# Nanobody variants against an addiction module antitoxin

The target was the addiction module antitoxin from Hyphomicrobiales.

Target sequence: MVKISELEKYDAADVLETPEDRASYLSAALEDGNPVIIRKALQAVARSIGMKAVAEAAEVSRESLYRSLGEKGNPEFSTVLKVMKAMGIGLAAIPISAEQAPSEAA

Starting nanobody, numbered sequentially along the chain: EVQLVESGGGLVQPGRSLTLSCAASGFTFDVAAMGWYRQAPGKQRELVAAIIFTKTKYADSVKGRFTISRDNAKNSIYLQMNSLRPEDTALYYCAALDVLTPDFYWGQGTQVTVSS

Computed backbone of the complex, before any changes:
């Protein structure tokens, strides 16, 4: 059994520096599909940009943004859309499809 | 299933260089925090270097000598170890933390021995 290490000290908000990193991170959370993980990812991306700046661009109060993305938050979908747009991130739907697994016959 | 496979260890003389590799599968590599740890005989396992996205962190004892890097296309991280010292002798482990589903993973380790 391996001890928990300093890797667990990373805060995603401190390391999401580029728009590409932010979009990749949020996409991974969306693919996971768990609403709690998605909310946490939105919060991390918003913190990486700046909660004040995101709130202003989304036209919500900072206090409302903190509550919506906070531990007990359950933001309305319209709030999620405003926040994502304010962060420069769009939503797109892709079809779920069967994937062909790579295989090698002996 | 998650796999972390280290390679590149070996016996080298002091002052020489060595590159470790770790190939990963079974988790979302692009957003994982990745790192190298080492454990010398009789000592505790310690962080050597870590990387997430573009950010890196190093133990003081290796700063300026070791460089961690990642290649998302190959799902791999590397540790370039320059100016090796006998004190760097250890079993080196690749480690991963999936920051979305905070699961922590270890590899089996690769031995690095720095000796005359």
């Amino acid at each position: 059994m391996v001890k928990i290490s300093e890797l667990e000290k990373y805060d995603a908000a401190d390391v999401l520096e580029t728009p590409e990193d932010r979009a990749s991170y949020l996409s991974a959370a969306l693919e996971d599909g768990n609403p709690v993980i998605i909310r946490k990812a939105l919060q991390a991306v918003a913190r990486s940009i700046g909660m004040k700046a995101v709130a202003e661009a989304a036209e919500v109060s900072r206090e409302s943004l903190y509550r919506s993305l906070g531990e007990k938050g359950n933001p309305e979908f319209s709030t999620v859309l405003k926040v994502m747009k304010a962060m420069g991130i769009g939503l797109a739907a892709i079809p779920i499809s069967a994937e062909q697994a790579p295989s090698e016959a002996a | 299933e998650v796999q972390l496979v280290e390679s590149g260890g070996g016996l080298v003389q002091p002052g020489r260089s060595l590159t470790l590799s770790c190939a990963a599968s079974g988790f979302t590599f692009d957003v994982a925090a990745m790192g190298w740890y080492r454990q010398a005989p009789g000592k505790q396992r310690e962080l050597v270097a870590a990387i997430i996205f573009t950010k890196t962190k190093y133990a003081d004892s290796v700063k300026g000598r070791f460089t961690i890097s990642r290649d998302n296309a190959k799902n791999s991280i590397y540790l370039q170890m320059n100016s090796l010292r006998p004190e760097d002798t250890a079993l080196y482990y690749c480690a991963a933390l999936d920051v979305l589903t905070p699961d922590f993973y270890w590899g089996q380790g690769t031995q690095v021995t720095v000796s005359s």

None of these binders was made or tested; every structure and binding effect was predicted.

## 1. I52L/F53I/K55G

We began in the binder's CDR2, where the I52L/F53I/K55G variant was predicted to bind less tightly than the starting design. Neither molecule could be placed reliably on the target, so there were no contacts to explain the difference. The starting design remained the current lead.

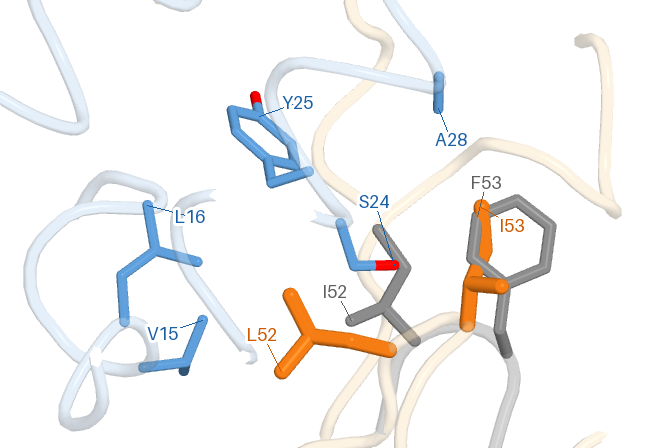
F53I and I52L, with the old binder laid onto the new pose, showing old side chains in gray, new ones in orange and target V15, L16 and Y25 in blue. Only one of the repeated predictions is pictured each time, with dashes for its possible hydrogen bonds; the description keeps to bonds found in a majority of the models.

## 2. I52A/K57R

I52A/K57R left the binder's predicted hold on the target tighter, and this variant became the current lead. Now we had a credible pose to look at. In CDR2, the small A52 rested against target Y10 and V15, while R57 formed a salt bridge with target E6. Alanine may have fitted where isoleucine was too bulky, but the replacements came together, so neither could take the credit alone.

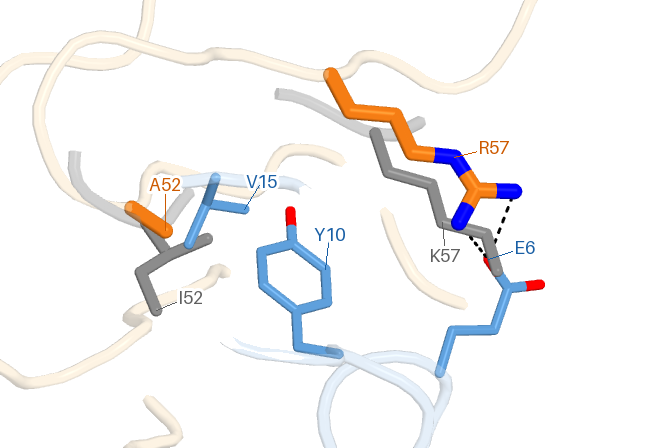
I52A and K57R with target E6, Y10 and V15.

## 3. D30H

With D30H in place, predicted binding fell. The aspartate in CDR1 had made no lasting contact, and the histidine gained a hydrogen bond to target S24. Over in CDR2, however, binder T54 lost its hydrogen bond to target D21, and binder K55 lost its bond to the backbone of target D14. That was apparently a poor trade in this setting, and the lead stayed unchanged.

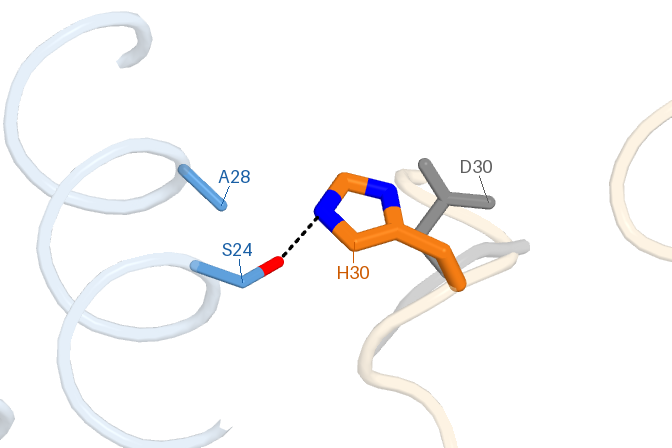
D30H with target S24 and A28.

## 4. R57K/V99L/P102R

When R57K/V99L/P102R was introduced into the current lead, modelled binding improved greatly. Binder position 57 returned to lysine and kept its salt bridge with target E6. In CDR3, V99 had leaned on target Y25; the longer leucine reached target Y10 and A12 and made a backbone hydrogen bond to Y25. Binder P102 had lacked a steady partner, whereas arginine hydrogen-bonded to the target backbone at E8 and Y10.

These CDR3 contacts plausibly outweighed the loss of the hydrogen bonds from binder T54 and K55 to target D21 and D14, although no replacement was isolated. All three were carried forward.

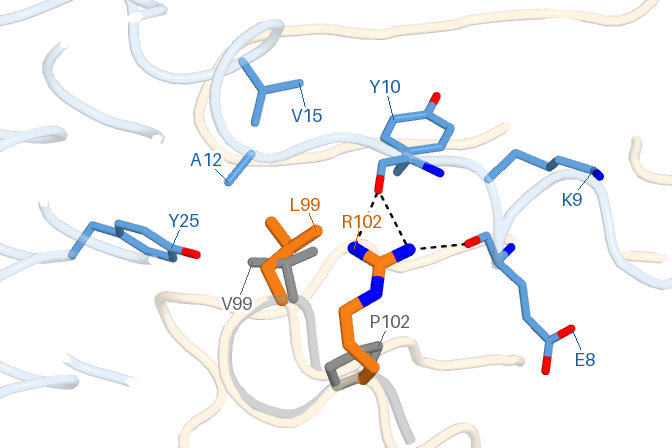
V99L and P102R with target E8, Y10, A12 and Y25.

## 5. A50K

A50K was strongly unfavorable for predicted binding. Both alanine and lysine at this CDR2 position lay against target Y10, but binder L99 lost its packing with target Y10 and A12. A long, charged side chain probably crowded a spot suited to a methyl group, and the cost showed up in a neighboring loop. Alanine stayed.

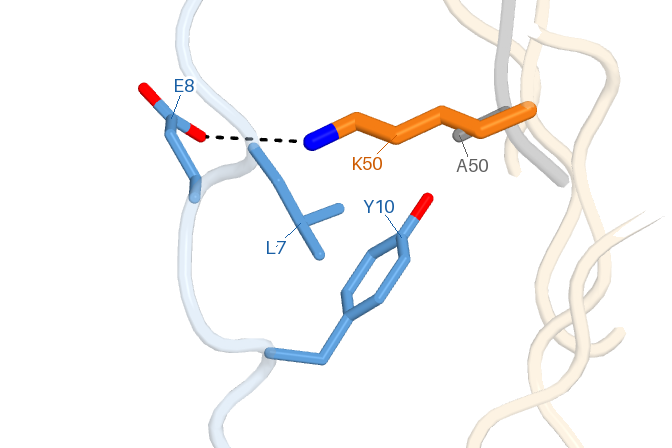
A50K with target L7, E8 and Y10.

## 6. G35Y/K55F/L99Y

The model suggested that G35Y/K55F/L99Y left affinity far lower than before. In CDR1, G35 had only grazed target L7, and tyrosine there met target Y10. In CDR2, F55 kept the lysine's contact with target V15 but gave up the packing and salt bridge with E17. In CDR3, Y99 spread over target Y10, A12, V15 and Y25 without the earlier backbone hydrogen bond.

Binder T54 regained its bond to target D21, but binder A33 and L47 came away from target Y10 and E6, respectively, and binder Y37 lost its bond to the backbone of target L7. The added rings may together have unseated the binder, and none was kept.

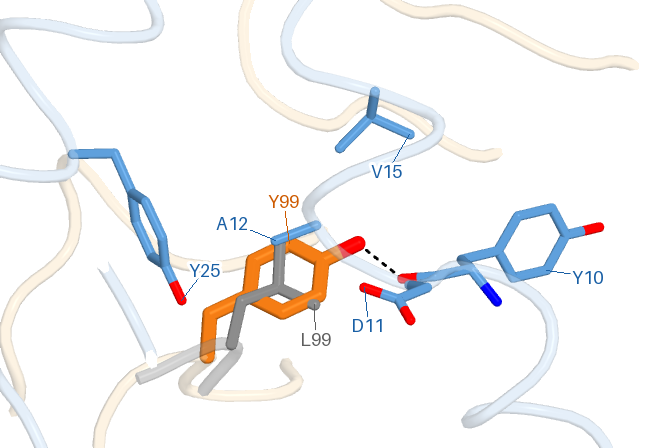
L99Y with target Y10, A12, V15 and Y25.

## 7. M34L/A52L

The M34L/A52L variant was predicted to bind far less tightly than the current lead and was set aside. M34 in CDR1 had just brushed target L7, while A52 in CDR2 had nestled against target Y10 and V15. Afterward, no dependable pose emerged. Leucine may have been too large for position 52, although position 34 usually faces a nanobody's core and could also have mattered.

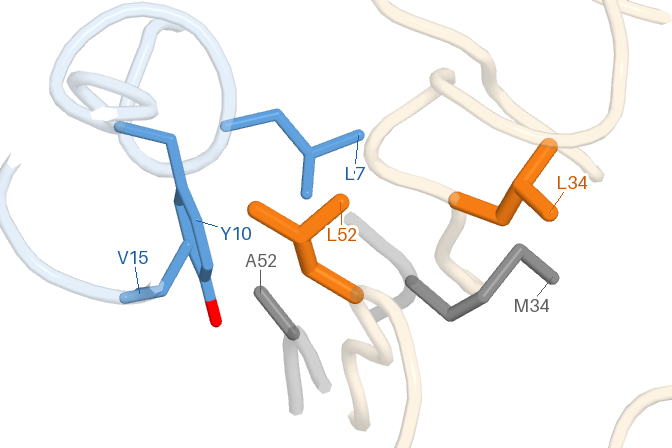
A52L and M34L with target L7, Y10 and V15.

## 8. D30H

D30H, tried again on the current lead, left the computed hold tighter and was carried forward. Where the CDR1 aspartate had no steady contact, histidine lightly touched target S24 and A28, and binder V31 lost its packing against A28. Those contacts hardly explained the gain.

So what had changed since variant 3? The hydrogen bonds lost then, from binder T54 and K55, were already absent here, so histidine perhaps had less to disturb. The same replacement had opposite effects in different backgrounds.

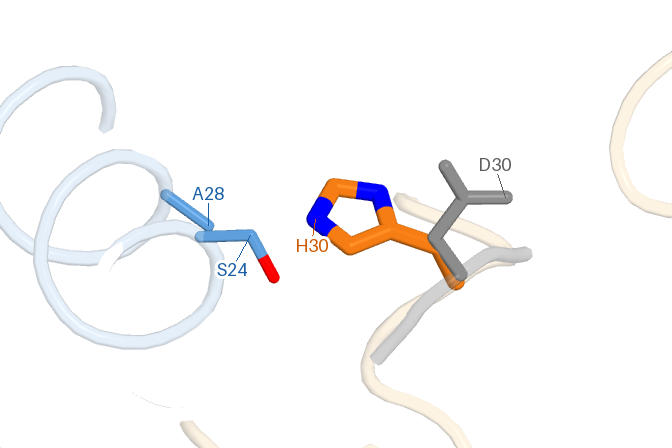
D30H beside target S24 and A28.

## 9. L100E

With L100E in place, predicted binding stayed about level. The CDR3 leucine had covered target Y25, A28, A29 and I37. Glutamate lost I37 but kept the others, presumably through the nonpolar stretch of its side chain, and hydrogen-bonded to the backbone of A29. Binder H30 also gained a bond to the backbone of target S24. Polar gains seemed to balance the lost packing, and the lead kept its leucine.

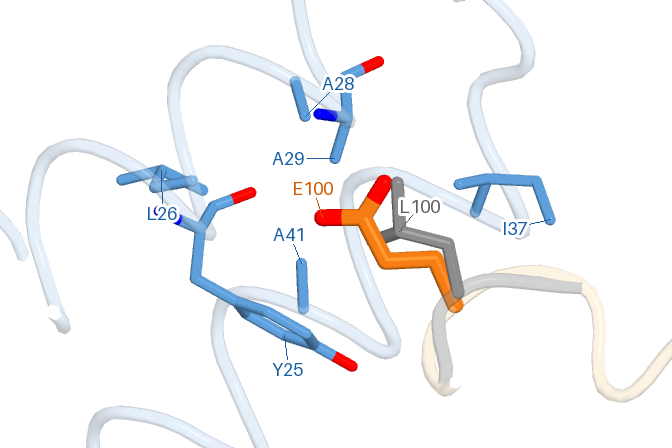
L100E with target Y25, A28, A29 and I37.

## 10. L100D/T101A

When L100D/T101A entered the current lead, modelled binding declined sharply. In CDR3, L100 had occupied the target's nonpolar patch around Y25 and A29, and T101 had skimmed target I37. The variant had no reliable pose and was dropped. Aspartate is shorter than glutamate and may have brought charge to that patch with too little packing in return, though T101A could have contributed.

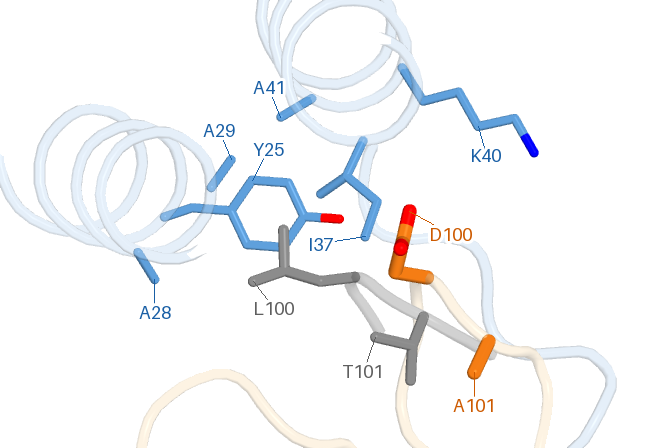
L100D and T101A, laid onto the earlier design's pose, with target Y25, A28, A29 and I37.

## 11. V31Y

V31Y was predicted to be highly unfavorable for binding. The CDR1 valine had rested on target Y25, and tyrosine extended that to S24 and A28, with a hydrogen bond to S24. Yet binder A33, F53 and L99 lost their packing with target L7, Y25 and Y10, respectively. The larger ring seemed to win local contacts by displacing the surrounding interface, and valine was retained.

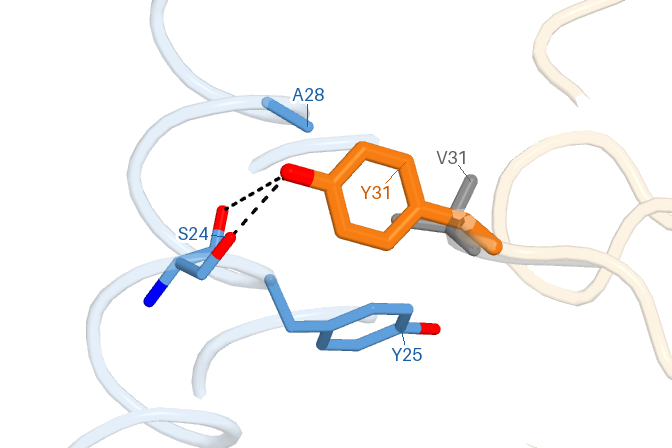
V31Y with target S24, Y25 and A28.

## 12. F53N

The model suggested that F53N left affinity much lower. This CDR2 phenylalanine had bridged target V15, L16, D21 and Y25. Asparagine instead hydrogen-bonded to D21 and the backbone of V15. Nearby, binder A52 lost target V15, and binder K55 lost its packing with target V15 and E17.

Binder R45 and W106 picked up target V2, and binder F104 picked up target I4. Apparently neither these contacts nor the hydrogen bonds could replace a ring on a largely hydrophobic surface. Phenylalanine stayed.

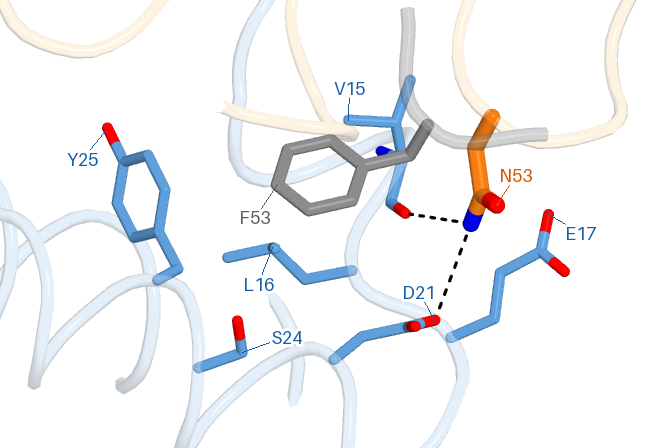
F53N with target V15, L16, D21 and Y25.

## 13. L100D/R102P

The L100D/R102P variant was expected to bind far more weakly than the current lead and was not kept. With no trustworthy pose, we could only reason from what CDR3 had given up: the leucine on the target's nonpolar patch, and the arginine bonded to the target backbone at E8 and Y10. Proline cannot donate such hydrogen bonds, so either replacement could have been costly.

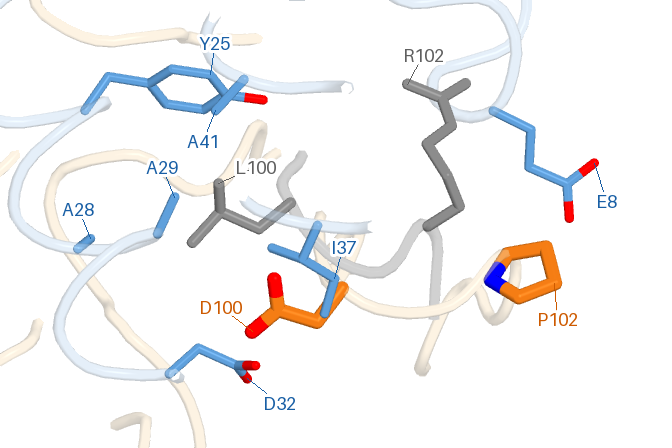
L100D and R102P, laid onto the earlier design's pose, with target E8, Y25, A29 and I37.

## 14. A52G

A52G left the predicted hold much looser, and alanine remained. Removing just the CDR2 methyl group that met target Y10 and V15 left the binder without a convincing placement. Glycine probably sacrificed that packing and made the loop more flexible. The designs with isoleucine or leucine here had also lacked reliable poses, which suggested a narrow size preference, although they carried other differences.

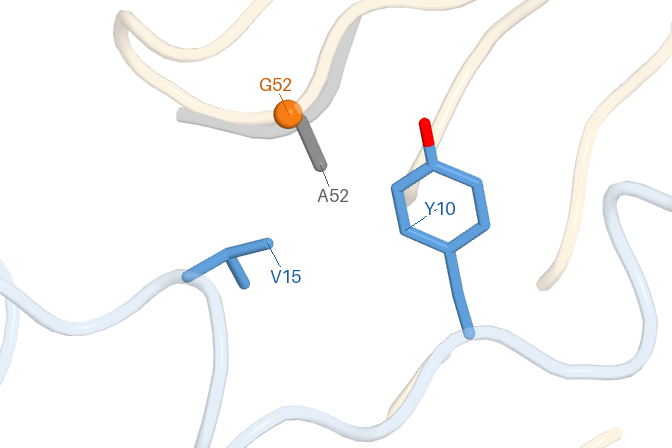
A52G, laid onto the earlier design's pose, with target Y10 and V15.

## 15. K55R/L100D/T101I

With K55R/L100D/T101I in place, computed binding fell steeply, and the current lead stood. Binder K55 had packed against target V15 and paired with E17, while binder L100 had covered the nonpolar patch and T101 had glanced off target I37. The new pose was too uncertain to read. Arginine preserved the positive charge, so suspicion fell on L100D: every variant containing it fared badly, though it never appeared alone.

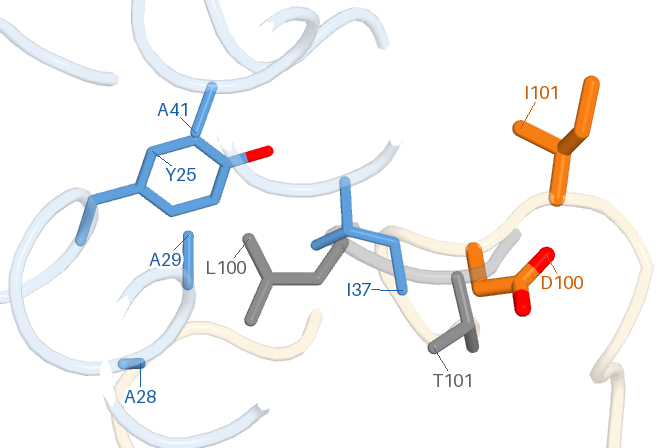
L100D and T101I, laid onto the earlier design's pose, with target Y25, A28, A29 and I37.

## 16. G35R/T54R

G35R/T54R was very unfavorable for predicted binding and was discarded. In CDR1, R35 pressed against target L7, which glycine had scarcely reached. In CDR2, T54 had been in faint contact with target E17 and D21, whereas arginine packed against target T18 and formed a salt bridge with D21. Binder H30 gained a hydrogen bond to target S24.

Meanwhile, binder A33 lost target L7, binder Y37 lost its bond to that residue's backbone, and binder A50 lost target Y10. As in variant 6, bulk at position 35 may have pushed the surfaces apart, but neither variant isolated it.

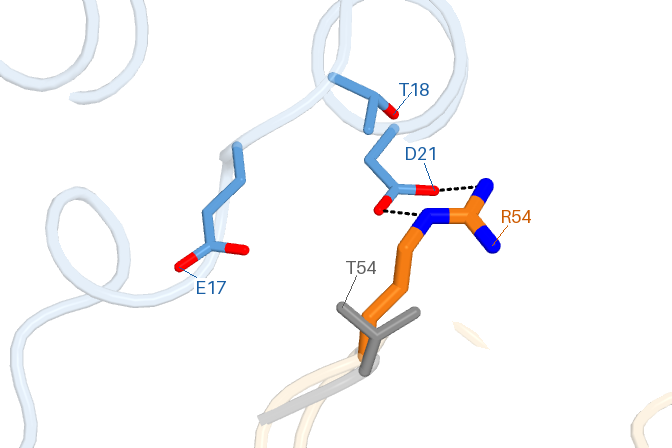
T54R with target E17, T18 and D21.

## The final design and what the target favored

The best design overall was variant 8, predicted to bind far better than the start and differing from it by D30H/I52A/V99L/P102R.

Final sequence: EVQLVESGGGLVQPGRSLTLSCAASGFTFHVAAMGWYRQAPGKQRELVAAIAFTKTKYADSVKGRFTISRDNAKNSIYLQMNSLRPEDTALYYCAALDLLTRDFYWGQGTQVTVSS

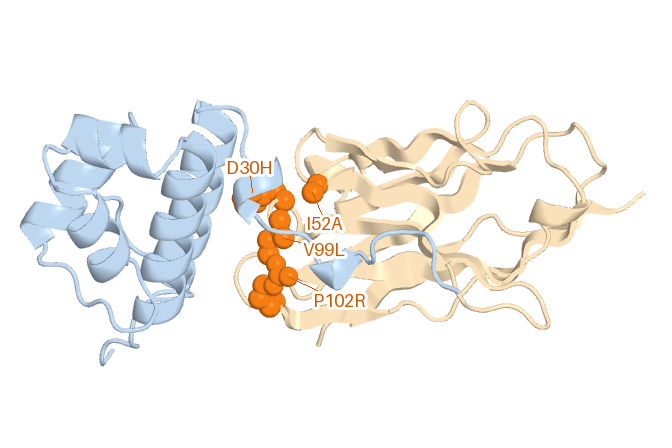
The whole final complex, with the target pale blue, the binder pale orange and side chains that differ from the start as orange spheres.

So what did this target want? Around target L7, Y10 and V15, the predictions favored small binder residues: alanine at 50 and 52, and probably glycine at 35. Binder A33, Y37, L47, L97 and F104 also lined the target stretch from E6 to Y10, but were never varied.

Toward target V15 and Y25, the predictions favored hydrophobic packing from an aromatic F53, a compact V31 and leucines at 99 and 100, with glutamate tolerated at 100. Binder K55 supplied a salt bridge to target E17, and binder R102 donated hydrogen bonds to the target backbone, though neither was changed alone. Histidine at binder position 30 helped only in the later background.

The predictions argued against bulk at binder positions 31 and 50, glycine at 52 and a small polar residue at 53. Less certainly, they disfavored large residues at 35 and 52 and aspartate at 100. New local contacts generally failed to pay when the packing around target L7, Y10 and V15 was lost.